# Engineering an antibody Fv against a Hyphomicrobiales monooxygenase

The target was a monooxygenase from Hyphomicrobiales, or possibly one domain of it.

Target sequence: MTTLLQFDFAFDGPWGKDLEPACRELADDIAAQPGLIWKLWGENPVARRSSGVYLFETPEAAEAYIAKHTPRLAAFGVADPGLSRFTLNLPLSRATRAPL

Starting Fv, numbered sequentially along each chain: VH: QVQLTESGPGLVAPSQSLSITCTVSGFSLTKKGVHWVRQPPGKGLEWLVVIYTKDKKVYNSALKSRLSISKDNSKSQVFLKMNSLQTDDTAMYYCARLGWETYWGQGTTLTVSS VL: DIELTQSPATLSVTPGDSVSLSCRASQSVLIFFHWYQQKSHESPRLLIKYTSIRDSGIPSRFSGSGSGTDFTLSINSVETEDFGMYFCQQAEDNIYTFGGGTKLEIK

Computed backbone of the complex, before any changes:
């Protein structure tokens, strides 16, 4: 079953163009993650929050990624990220032109 | 104005236990983890342990059997204990917050000597 | 466990020289790689974080580069205050590992 995954956490920066070069190799590694369809990188510098929204082919692929990525967030100093898992509603997502 | 301050016994005999305290200010132990790192005189840095917000703990595997870490969130204190001290445990002991923003204490010296 | 190997152990230079310090990881650490400076009787000072980002207040003569397993700290035109110890550090596996250090000393 297609799984929607979200990490949401407090983050002190950097942001935008300052973040992109530092995280490029991490982004390439994430893009090669087995079962990942896509990731959206969200940031809110005013609220000092960051988010990753992911679409995985299966819940097993999502769980493997969670186990791999949670220690990475700790290495950024993010010790208690918010984590949410959802089964994707395909018909409603397609109706709103989700990139599936 | 994030600060970390170590306090400890200074001098301890071999085979006894170390107990040192890191007092933090400018952030909450419910939000950020704290690390311990030591440095023997004239030598490099050795990471010991971290305690995270929900008491998740990660230890240096070589020292795990002798280390314990705990904290008191309400007192803003982190406690390191090390058993079975030897003379080669003589070092400067630092507590630190590591991440995108990084802060170190000034360190406290432990001498293990008869 | 990930090991970090720094080379050289000692680097003797004259102020004004440009130098590179090397650190190699036994397996990929991605971006979770940092450089510290430590002067005598001081706490470590973060120089470069996440491979290539200078920490706040670090002079532009310091730069970091590399990826995966091979990392370099570059100092363009060494100044007298730059002499001291330099340590690399990784945290990719949630176990924090420091390299053995490189001593930068005056020739």
């Amino acid at each position: 079953m297609t799984t929607l995954l979200q990490f949401d956490f407090a983050f002190d920066g950097p942001w935008g163009k300052d973040l992109e070069p530092a995280c490029r190799e991490l982004a390439d590694d994430i893009a090669a993650q087995p079962g990942l369809i896509w990731k959206l990188w969200g940031e809110n510098p005013v609220a000092r929050r960051s988010s990753g929204v992911y679409l995985f082919e299966t819940p097993e692929a999502a769980e493997a990624y969670i186990a791999k990525h949670t220690p990475r967030l700790a290495a950024f100093g993010v010790a208690d990220p918010g984590l949410s898992r959802f089964t994707l509603n395909l018909p409603l997502s397609r109706a709103t032109r989700a990139p599936l | 104005q994030v600060q970390l301050t170590e306090s400890g016994p200074g001098l301890v005999a071999p085979s006894q236990s170390l107990s040192i305290t890191c007092t933090v200010s400018g952030f909450s132990l419910t939000k950020k983890g704290v690390h311990w790192v030591r440095q023997p005189p004239g030598k490099g840095l050795e990471w010991l342990v971290v305690i995270y917000t929900k008491d998740k703990k990660v230890y240096n595997s070589a020292l795990k059997s002798r280390l314990s870490i705990s904290k008191d969130n309400s007192k803003s204190q982190v406690f390191l204990k090390m058993n079975s001290l030897q003379t080669d445990d003589t070092a400067m002991y630092y507590c630190a917050r590591l991440g995108w923003e990084t802060y170190w204490g000034q360190g406290t010296t432990l001498t293990v000597s008869s | 466990d990930i090991e970090l190997t720094q080379s050289p152990a000692t680097l003797s230079v004259t102020p004004g020289d440009s130098v590179s310090l090397s650190c190699r990881a036994s397996q990929s650490v991605l971006i979770f790689f940092h450089w510290y400076q430590q002067k005598s009787h001081e706490s470590p000072r973060l120089l470069i974080k996440y491979t290539s980002i200078r920490d706040s207040g670090i002079p532009s003569r310091f730069s970091g580069s590399g990826s995966g397993t091979d990392f370099t700290l570059s100092i363009n035109s060494v100044e007298t205050e730059d002499f001291g110890m330099y340590f690399c550090q990784q945290a990719e596996d949630n176990i924090y590992t420091f390299g053995g250090g490189t001593k930068l000393e005056i020739k």

All structures and outcomes described here were computed, and none was tested in the laboratory.

## The light-chain loops and CDR-H3

The first mutant combined light-chain I53T in CDR-L2 with D93T in CDR-L3. The starting Fv had no reliable docking position, so neither Ile53 nor Asp93 had contacts to assign. The modelled interface improved greatly, and this mutant became the working design. Thr53 grazed target Ala22 and Thr93 grazed target Pro71, contacts too faint to explain the gain or to credit either swap.

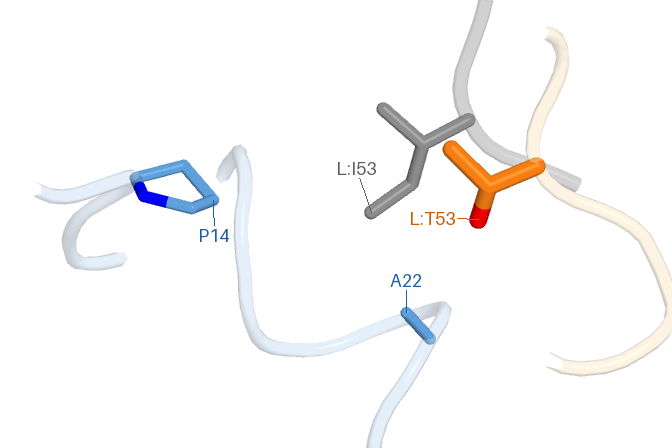
Light-chain I53T near target Pro14 and Ala22, with the old side chain in gray, the new one in orange and target residues in blue. Throughout, dashed lines are the polar contacts of just the one model drawn; only those that persist from model to model count as bonds in the text.

Heavy-chain L98Y and G99Y changed CDR-H3, where Leu98 had brushed target Ala74 and Gly77, and Gly99 had brushed Ala75, Phe76 and Gly77. The pair was predicted to destabilize the complex severely and was discarded. The mutant had no dependable pose, perhaps because the rings needed more room than this close approach allowed.

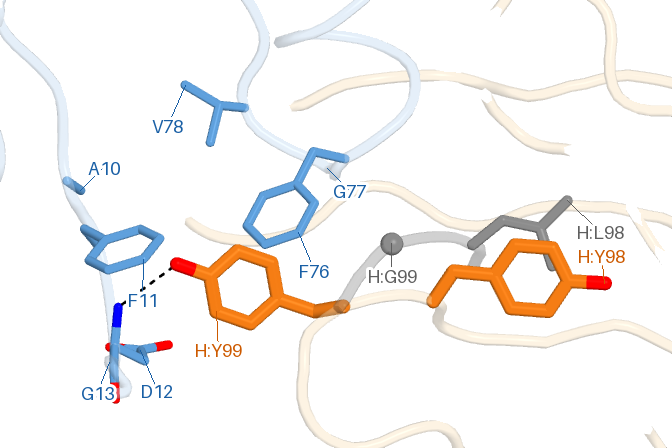
Heavy-chain L98Y and G99Y beside target Asp12, Phe76, Gly77 and Val78.

Light-chain I31N and N94W came next. Ile31 in CDR-L1 had rested against target Glu25 and Leu26, while Asn94 in CDR-L3 had only skimmed Pro71. The swaps were predicted to boost binding, and both were kept. Asn31 still lay against Glu25 and hydrogen-bonded to the Ala22 backbone, while Trp94 covered Thr70, Pro71 and Ala74. Light-chain Tyr50 gained packing on Ala22 and a hydrogen bond to the Phe76 backbone, although heavy-chain Trp100 lost its main-chain bond to Phe76. Either the amide's polar contact or the indole's broad face could have helped.

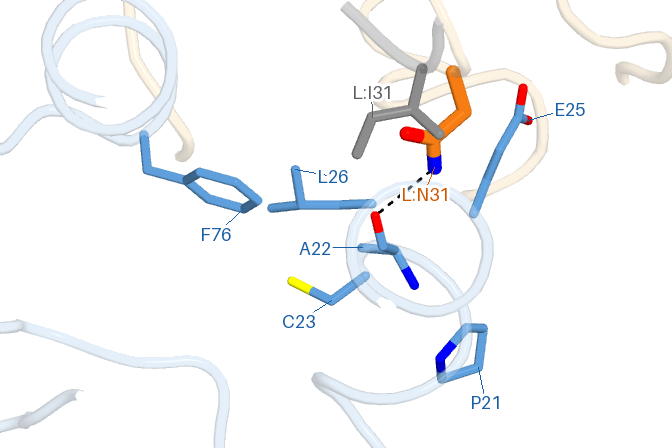
Light-chain I31N among target Ala22, Glu25, Leu26 and Phe76.

Heavy-chain G99A added a methyl group where glycine had skimmed target residues 75 to 77, and light-chain E92I removed a CDR-L3 salt bridge to target Arg72. The modelled interface improved, making this the working design. Ala99 kept the same faint contacts, and Ile92 packed against Arg72. Light-chain Asn31 gained a bond from its backbone to Glu25, while Tyr50 lost its bond to Phe76. Arginine has a hydrocarbon stem that may suit a nonpolar partner, though the alanine could also have contributed by stiffening its loop.

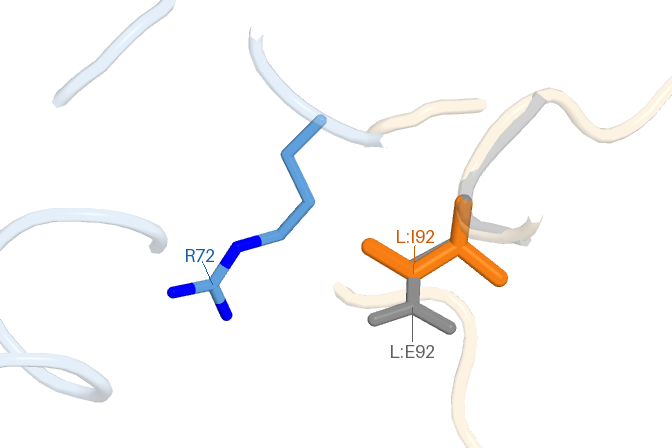
Light-chain E92I beside target Arg72.

## CDR-L1 and CDR-L3 along the target helices

Light-chain L30G and N31R altered adjacent CDR-L1 residues. Leu30 had leaned on target Leu26 and Asp29, and Asn31 had hydrogen-bonded with Ala22 and Glu25. Predicted binding diminished sharply, so neither swap was retained. No trustworthy pose remained. Loss of the leucine's packing and crowding by the arginine were both plausible causes.

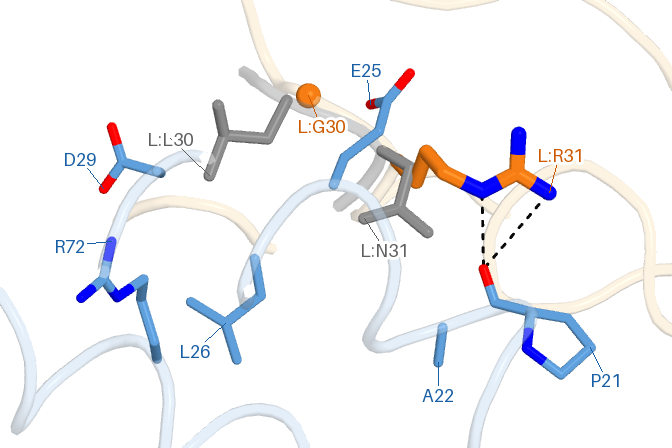
Light-chain L30G and N31R facing target Ala22, Glu25, Leu26 and Asp29.

In CDR-L3, light-chain I92H and Y96L replaced the isoleucine against target Arg72 and a tyrosine that just reached Ala74 and Ala75. The modelled interface deteriorated, and the working design stood. His92 still packed on Arg72, but Leu96 made no lasting target contact. Histidine may have suited the arginine less well, or the tyrosine may have supported neighbouring loops.

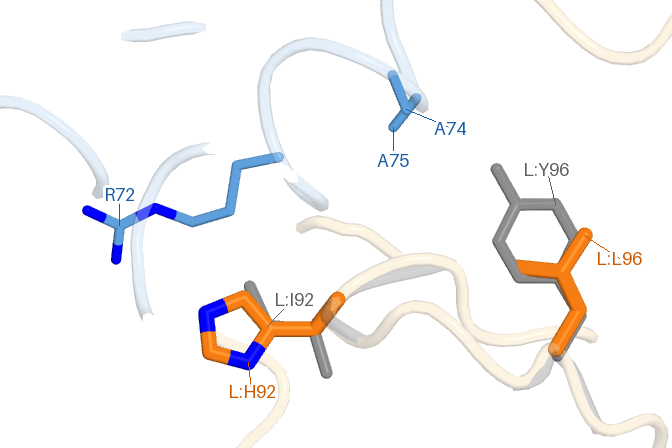
Light-chain I92H and Y96L near target Arg72, Ala74 and Ala75.

The same loop received light-chain T93E and W94I. Thr93 had grazed target Pro71, and Trp94 had spanned Thr70, Pro71 and Ala74. This mutant was predicted to destabilize the complex and was set aside. Glu93 packed on Pro71, while Ile94 packed only on Ala74 and made a main-chain hydrogen bond with Pro71. Heavy-chain Tyr52 gained contacts with Ala74 and Gly77, and Lys56 with Ala79, but heavy-chain Lys54 lost its salt bridge to Asp80 and light-chain Phe32 left Arg72. The new contacts apparently could not offset these losses and the missing indole.

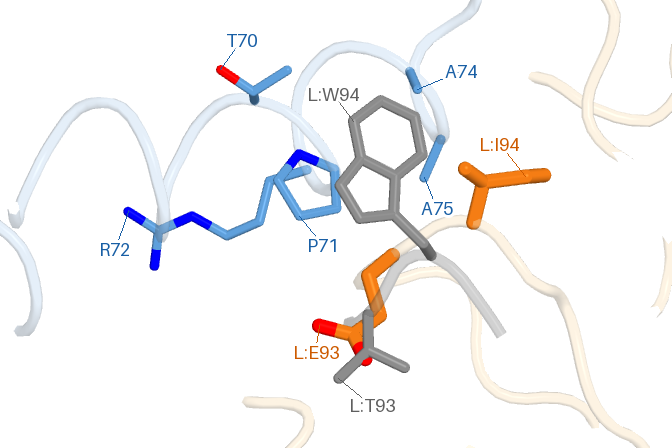
Light-chain T93E and W94I against target Thr70, Pro71 and Ala74.

## CDR-H3 and the surface around target Phe76

Heavy-chain W100V shrank a CDR-H3 residue that had touched target Pro14, Ala22 and Phe76. On its own, this swap was predicted to diminish binding, and it was dropped. Valine reached only Phe76. Heavy-chain Lys32 also lost its salt bridge to Asp12, and light-chain Asn31 lost hold of Glu25. The large ring probably bridged separate parts of the target and steadied the contacts around it.

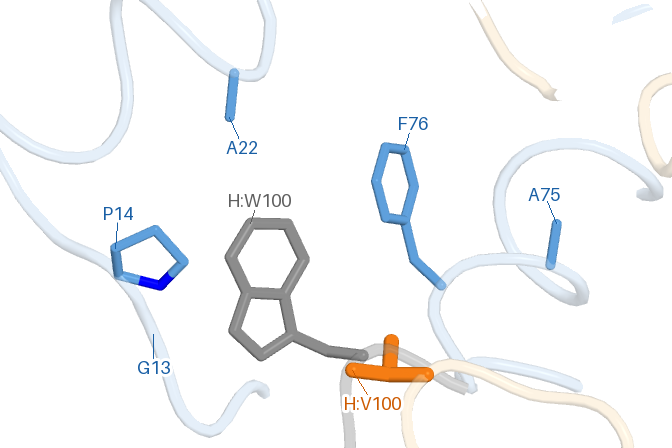
Heavy-chain W100V near target Pro14, Ala22 and Phe76.

Heavy-chain T102D in CDR-H3 and light-chain R54L in CDR-L2 changed residues with no persistent target contact. The modelled interface deteriorated, and both were rejected. Neither replacement engaged the target, so the contacts offered no explanation.

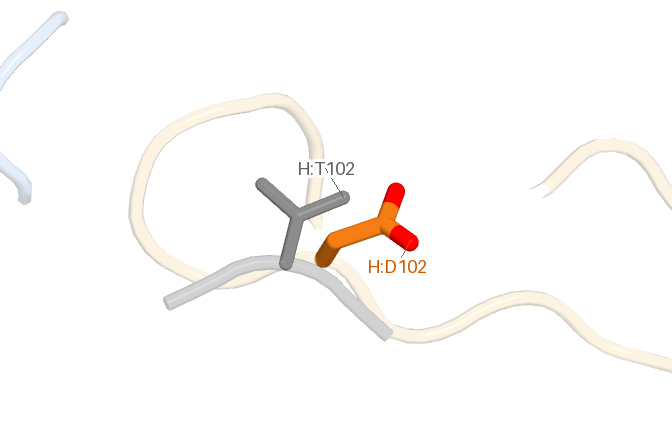
Heavy-chain T102D, with no target residue close enough to be drawn.

Light-chain F32L and Y50E replaced aromatic residues. Phe32 in CDR-L1 had nestled among target Leu26, Arg72, Ala75 and Phe76. Tyr50 in CDR-L2 had packed on Ala22 and Phe76 and by this stage hydrogen-bonded to the Ala75 backbone. The pair was predicted to destabilize the complex greatly and was abandoned. The Fv no longer docked convincingly, probably because it had lost ring packing and brought a charge to a largely nonpolar patch.

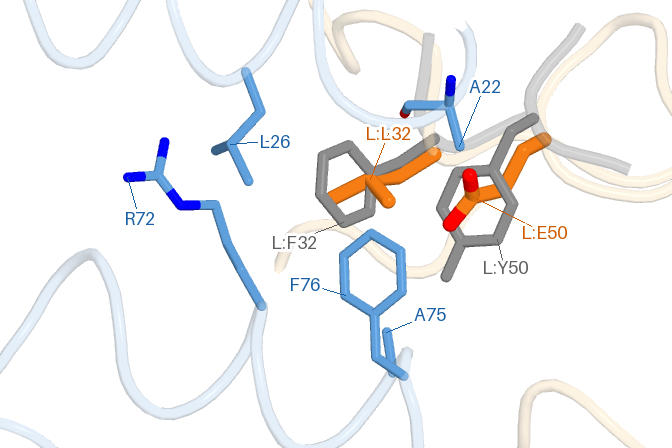
Light-chain F32L and Y50E around target Ala22, Leu26, Arg72, Ala75 and Phe76.

Light-chain F32M changed the same phenylalanine, this time with heavy-chain T53A at a CDR-H2 residue that had brushed target Ala79 and Asp80. Predicted binding diminished, leaving the working design unchanged. Ala53 lost steady contact, and Met32 retained only Arg72. As with leucine, a side chain without a ring may have filled this site poorly, although neither swap was tested alone.

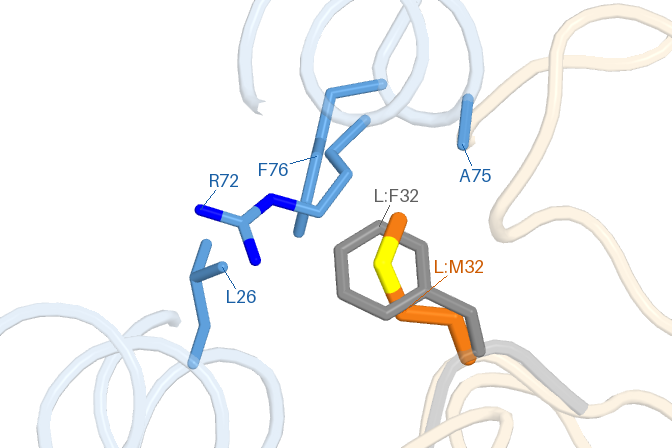
Light-chain F32M among target Leu26, Arg72, Ala75 and Phe76.

## CDR-L1 and its neighbours

Heavy-chain A99I enlarged the alanine lying lightly against target residues 75 to 77, while light-chain N31H replaced the asparagine bonded to Ala22 and Glu25. The modelled interface deteriorated badly, and the mutant was discarded. It had no credible pose. Crowding at either site would fit the earlier results with tyrosine at heavy-chain 99 and arginine at light-chain 31.

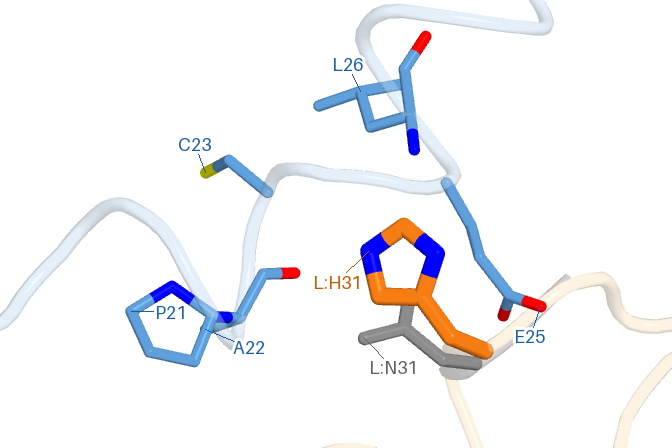
Light-chain N31H near target Ala22, Glu25 and Leu26, with the mutant laid onto the earlier design's pose.

Light-chain L30Y and I92F put rings in place of the leucine on target Leu26 and Asp29 and the isoleucine on Arg72. They were predicted to diminish binding greatly and were not carried forward. Docking again became uncertain, suggesting that at least one site preferred its branched aliphatic residue.

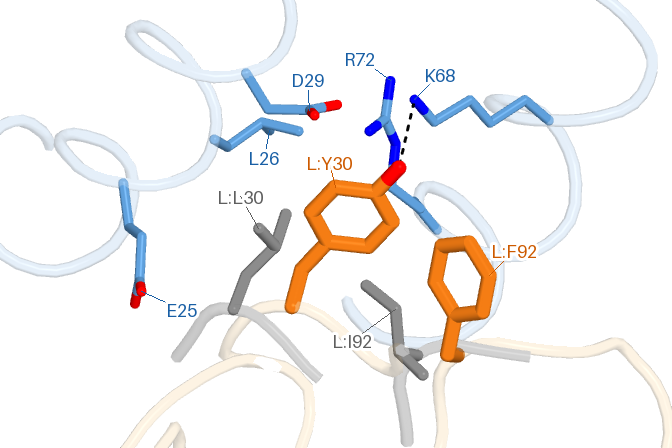
Light-chain L30Y and I92F near target Leu26, Asp29 and Arg72.

Light-chain L30R changed only the leucine contacting target Leu26 and Asp29. It was predicted to destabilize the complex severely, so leucine stayed. The Fv adopted a different pose, with Arg30 hydrogen-bonded to the Asp12 backbone and lying against Gly13. Although Asp29 might have seemed a natural partner for arginine, the original pose apparently depended on a snug nonpolar fit, which glycine and tyrosine may also have lacked.

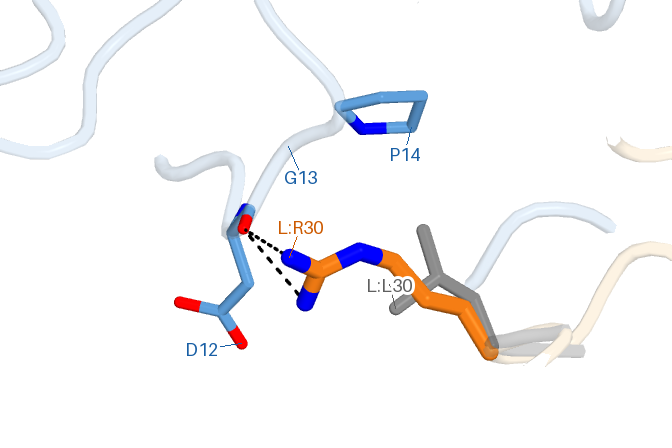
Light-chain L30R near target Asp12, Gly13 and Pro14, with the old binder laid onto the new pose.

Heavy-chain K32H removed the CDR-H1 lysine paired with target Asp12, and light-chain N31G removed the amide lying by Ala22 and Glu25. Predicted binding was essentially unchanged, and the working design was retained. His32 made no lasting contact. Gly31 lost the Ala22 bond but kept the bond from its backbone to Glu25, and the backbone of light-chain Gly68 also bonded to Glu25. Neither original side chain seemed essential, perhaps because main-chain contacts compensated.

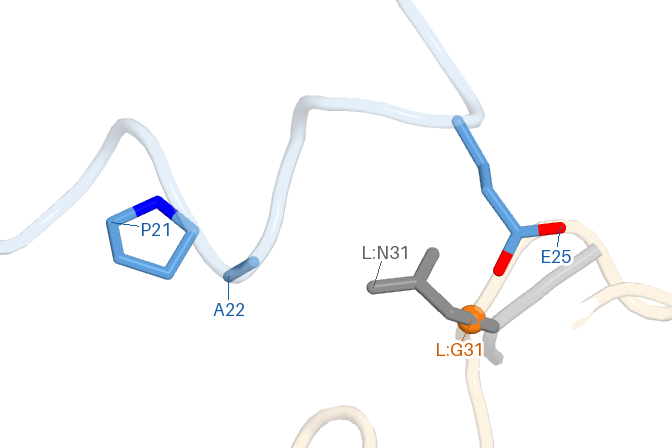
Light-chain N31G beside target Pro21, Ala22 and Glu25.

Light-chain Y50F removed the hydroxyl from the CDR-L2 tyrosine that packed on target Ala22 and Phe76 and bonded to the Ala75 backbone. The swap was predicted to stabilize the complex and was kept. Phe50 packed on Ala22, Ala75 and Phe76, although light-chain Asn31 lost the bond from its backbone to Glu25. This patch seemed to reward a nonpolar ring more than a hydrogen bond, consistent with the poor result of the mutant carrying glutamate here.

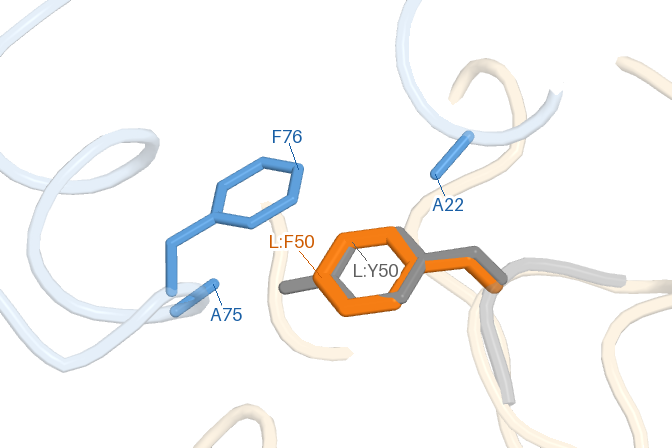
Light-chain Y50F against target Ala22, Ala75 and Phe76.

## The interface as a whole

This last mutant was the best overall, with a confidently modelled interface that was greatly improved over the start. It carried heavy-chain G99A and light-chain I31N, Y50F, I53T, E92I, D93T and N94W.

Final sequence: VH: QVQLTESGPGLVAPSQSLSITCTVSGFSLTKKGVHWVRQPPGKGLEWLVVIYTKDKKVYNSALKSRLSISKDNSKSQVFLKMNSLQTDDTAMYYCARLAWETYWGQGTTLTVSS VL: DIELTQSPATLSVTPGDSVSLSCRASQSVLNFFHWYQQKSHESPRLLIKFTSTRDSGIPSRFSGSGSGTDFTLSINSVETEDFGMYFCQQAITWIYTFGGGTKLEIK

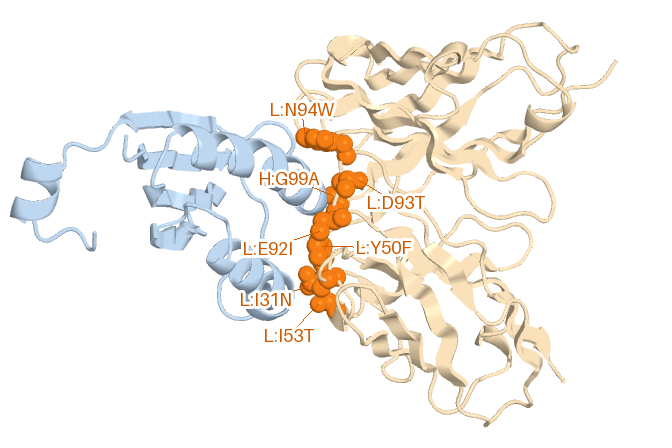
The final complex, with the target in pale blue, the binder in pale orange and side chains that differ from the start as orange spheres.

The predictions favored aromatic coverage of the target's helical surface around Ala22, Leu26, Ala75 and Phe76, supplied by light-chain Phe32 and Phe50 and heavy-chain Trp100. Light-chain Trp94 extended that coverage over Thr70, Pro71 and Ala74. Branched aliphatic residues suited light-chain 30, against Leu26 and Asp29, and light-chain 92, against Arg72. Heavy-chain Tyr52 packed on Ala74 and Ala79, while heavy-chain Lys54 and Lys32 paired with Asp80 and Asp12, though the Asp12 bridge appeared dispensable.

The models also favored compact residues at heavy-chain 99 and light-chain 31, and threonines at light-chain 53 and 93, although this evidence came from paired swaps. They argued against shrinking the aromatic anchors, adding bulk where the loops closely approach the target, or placing a charge at light-chain 30 or 50. On this target, well-fitted nonpolar packing generally appeared to count for more than any single hydrogen bond or salt bridge.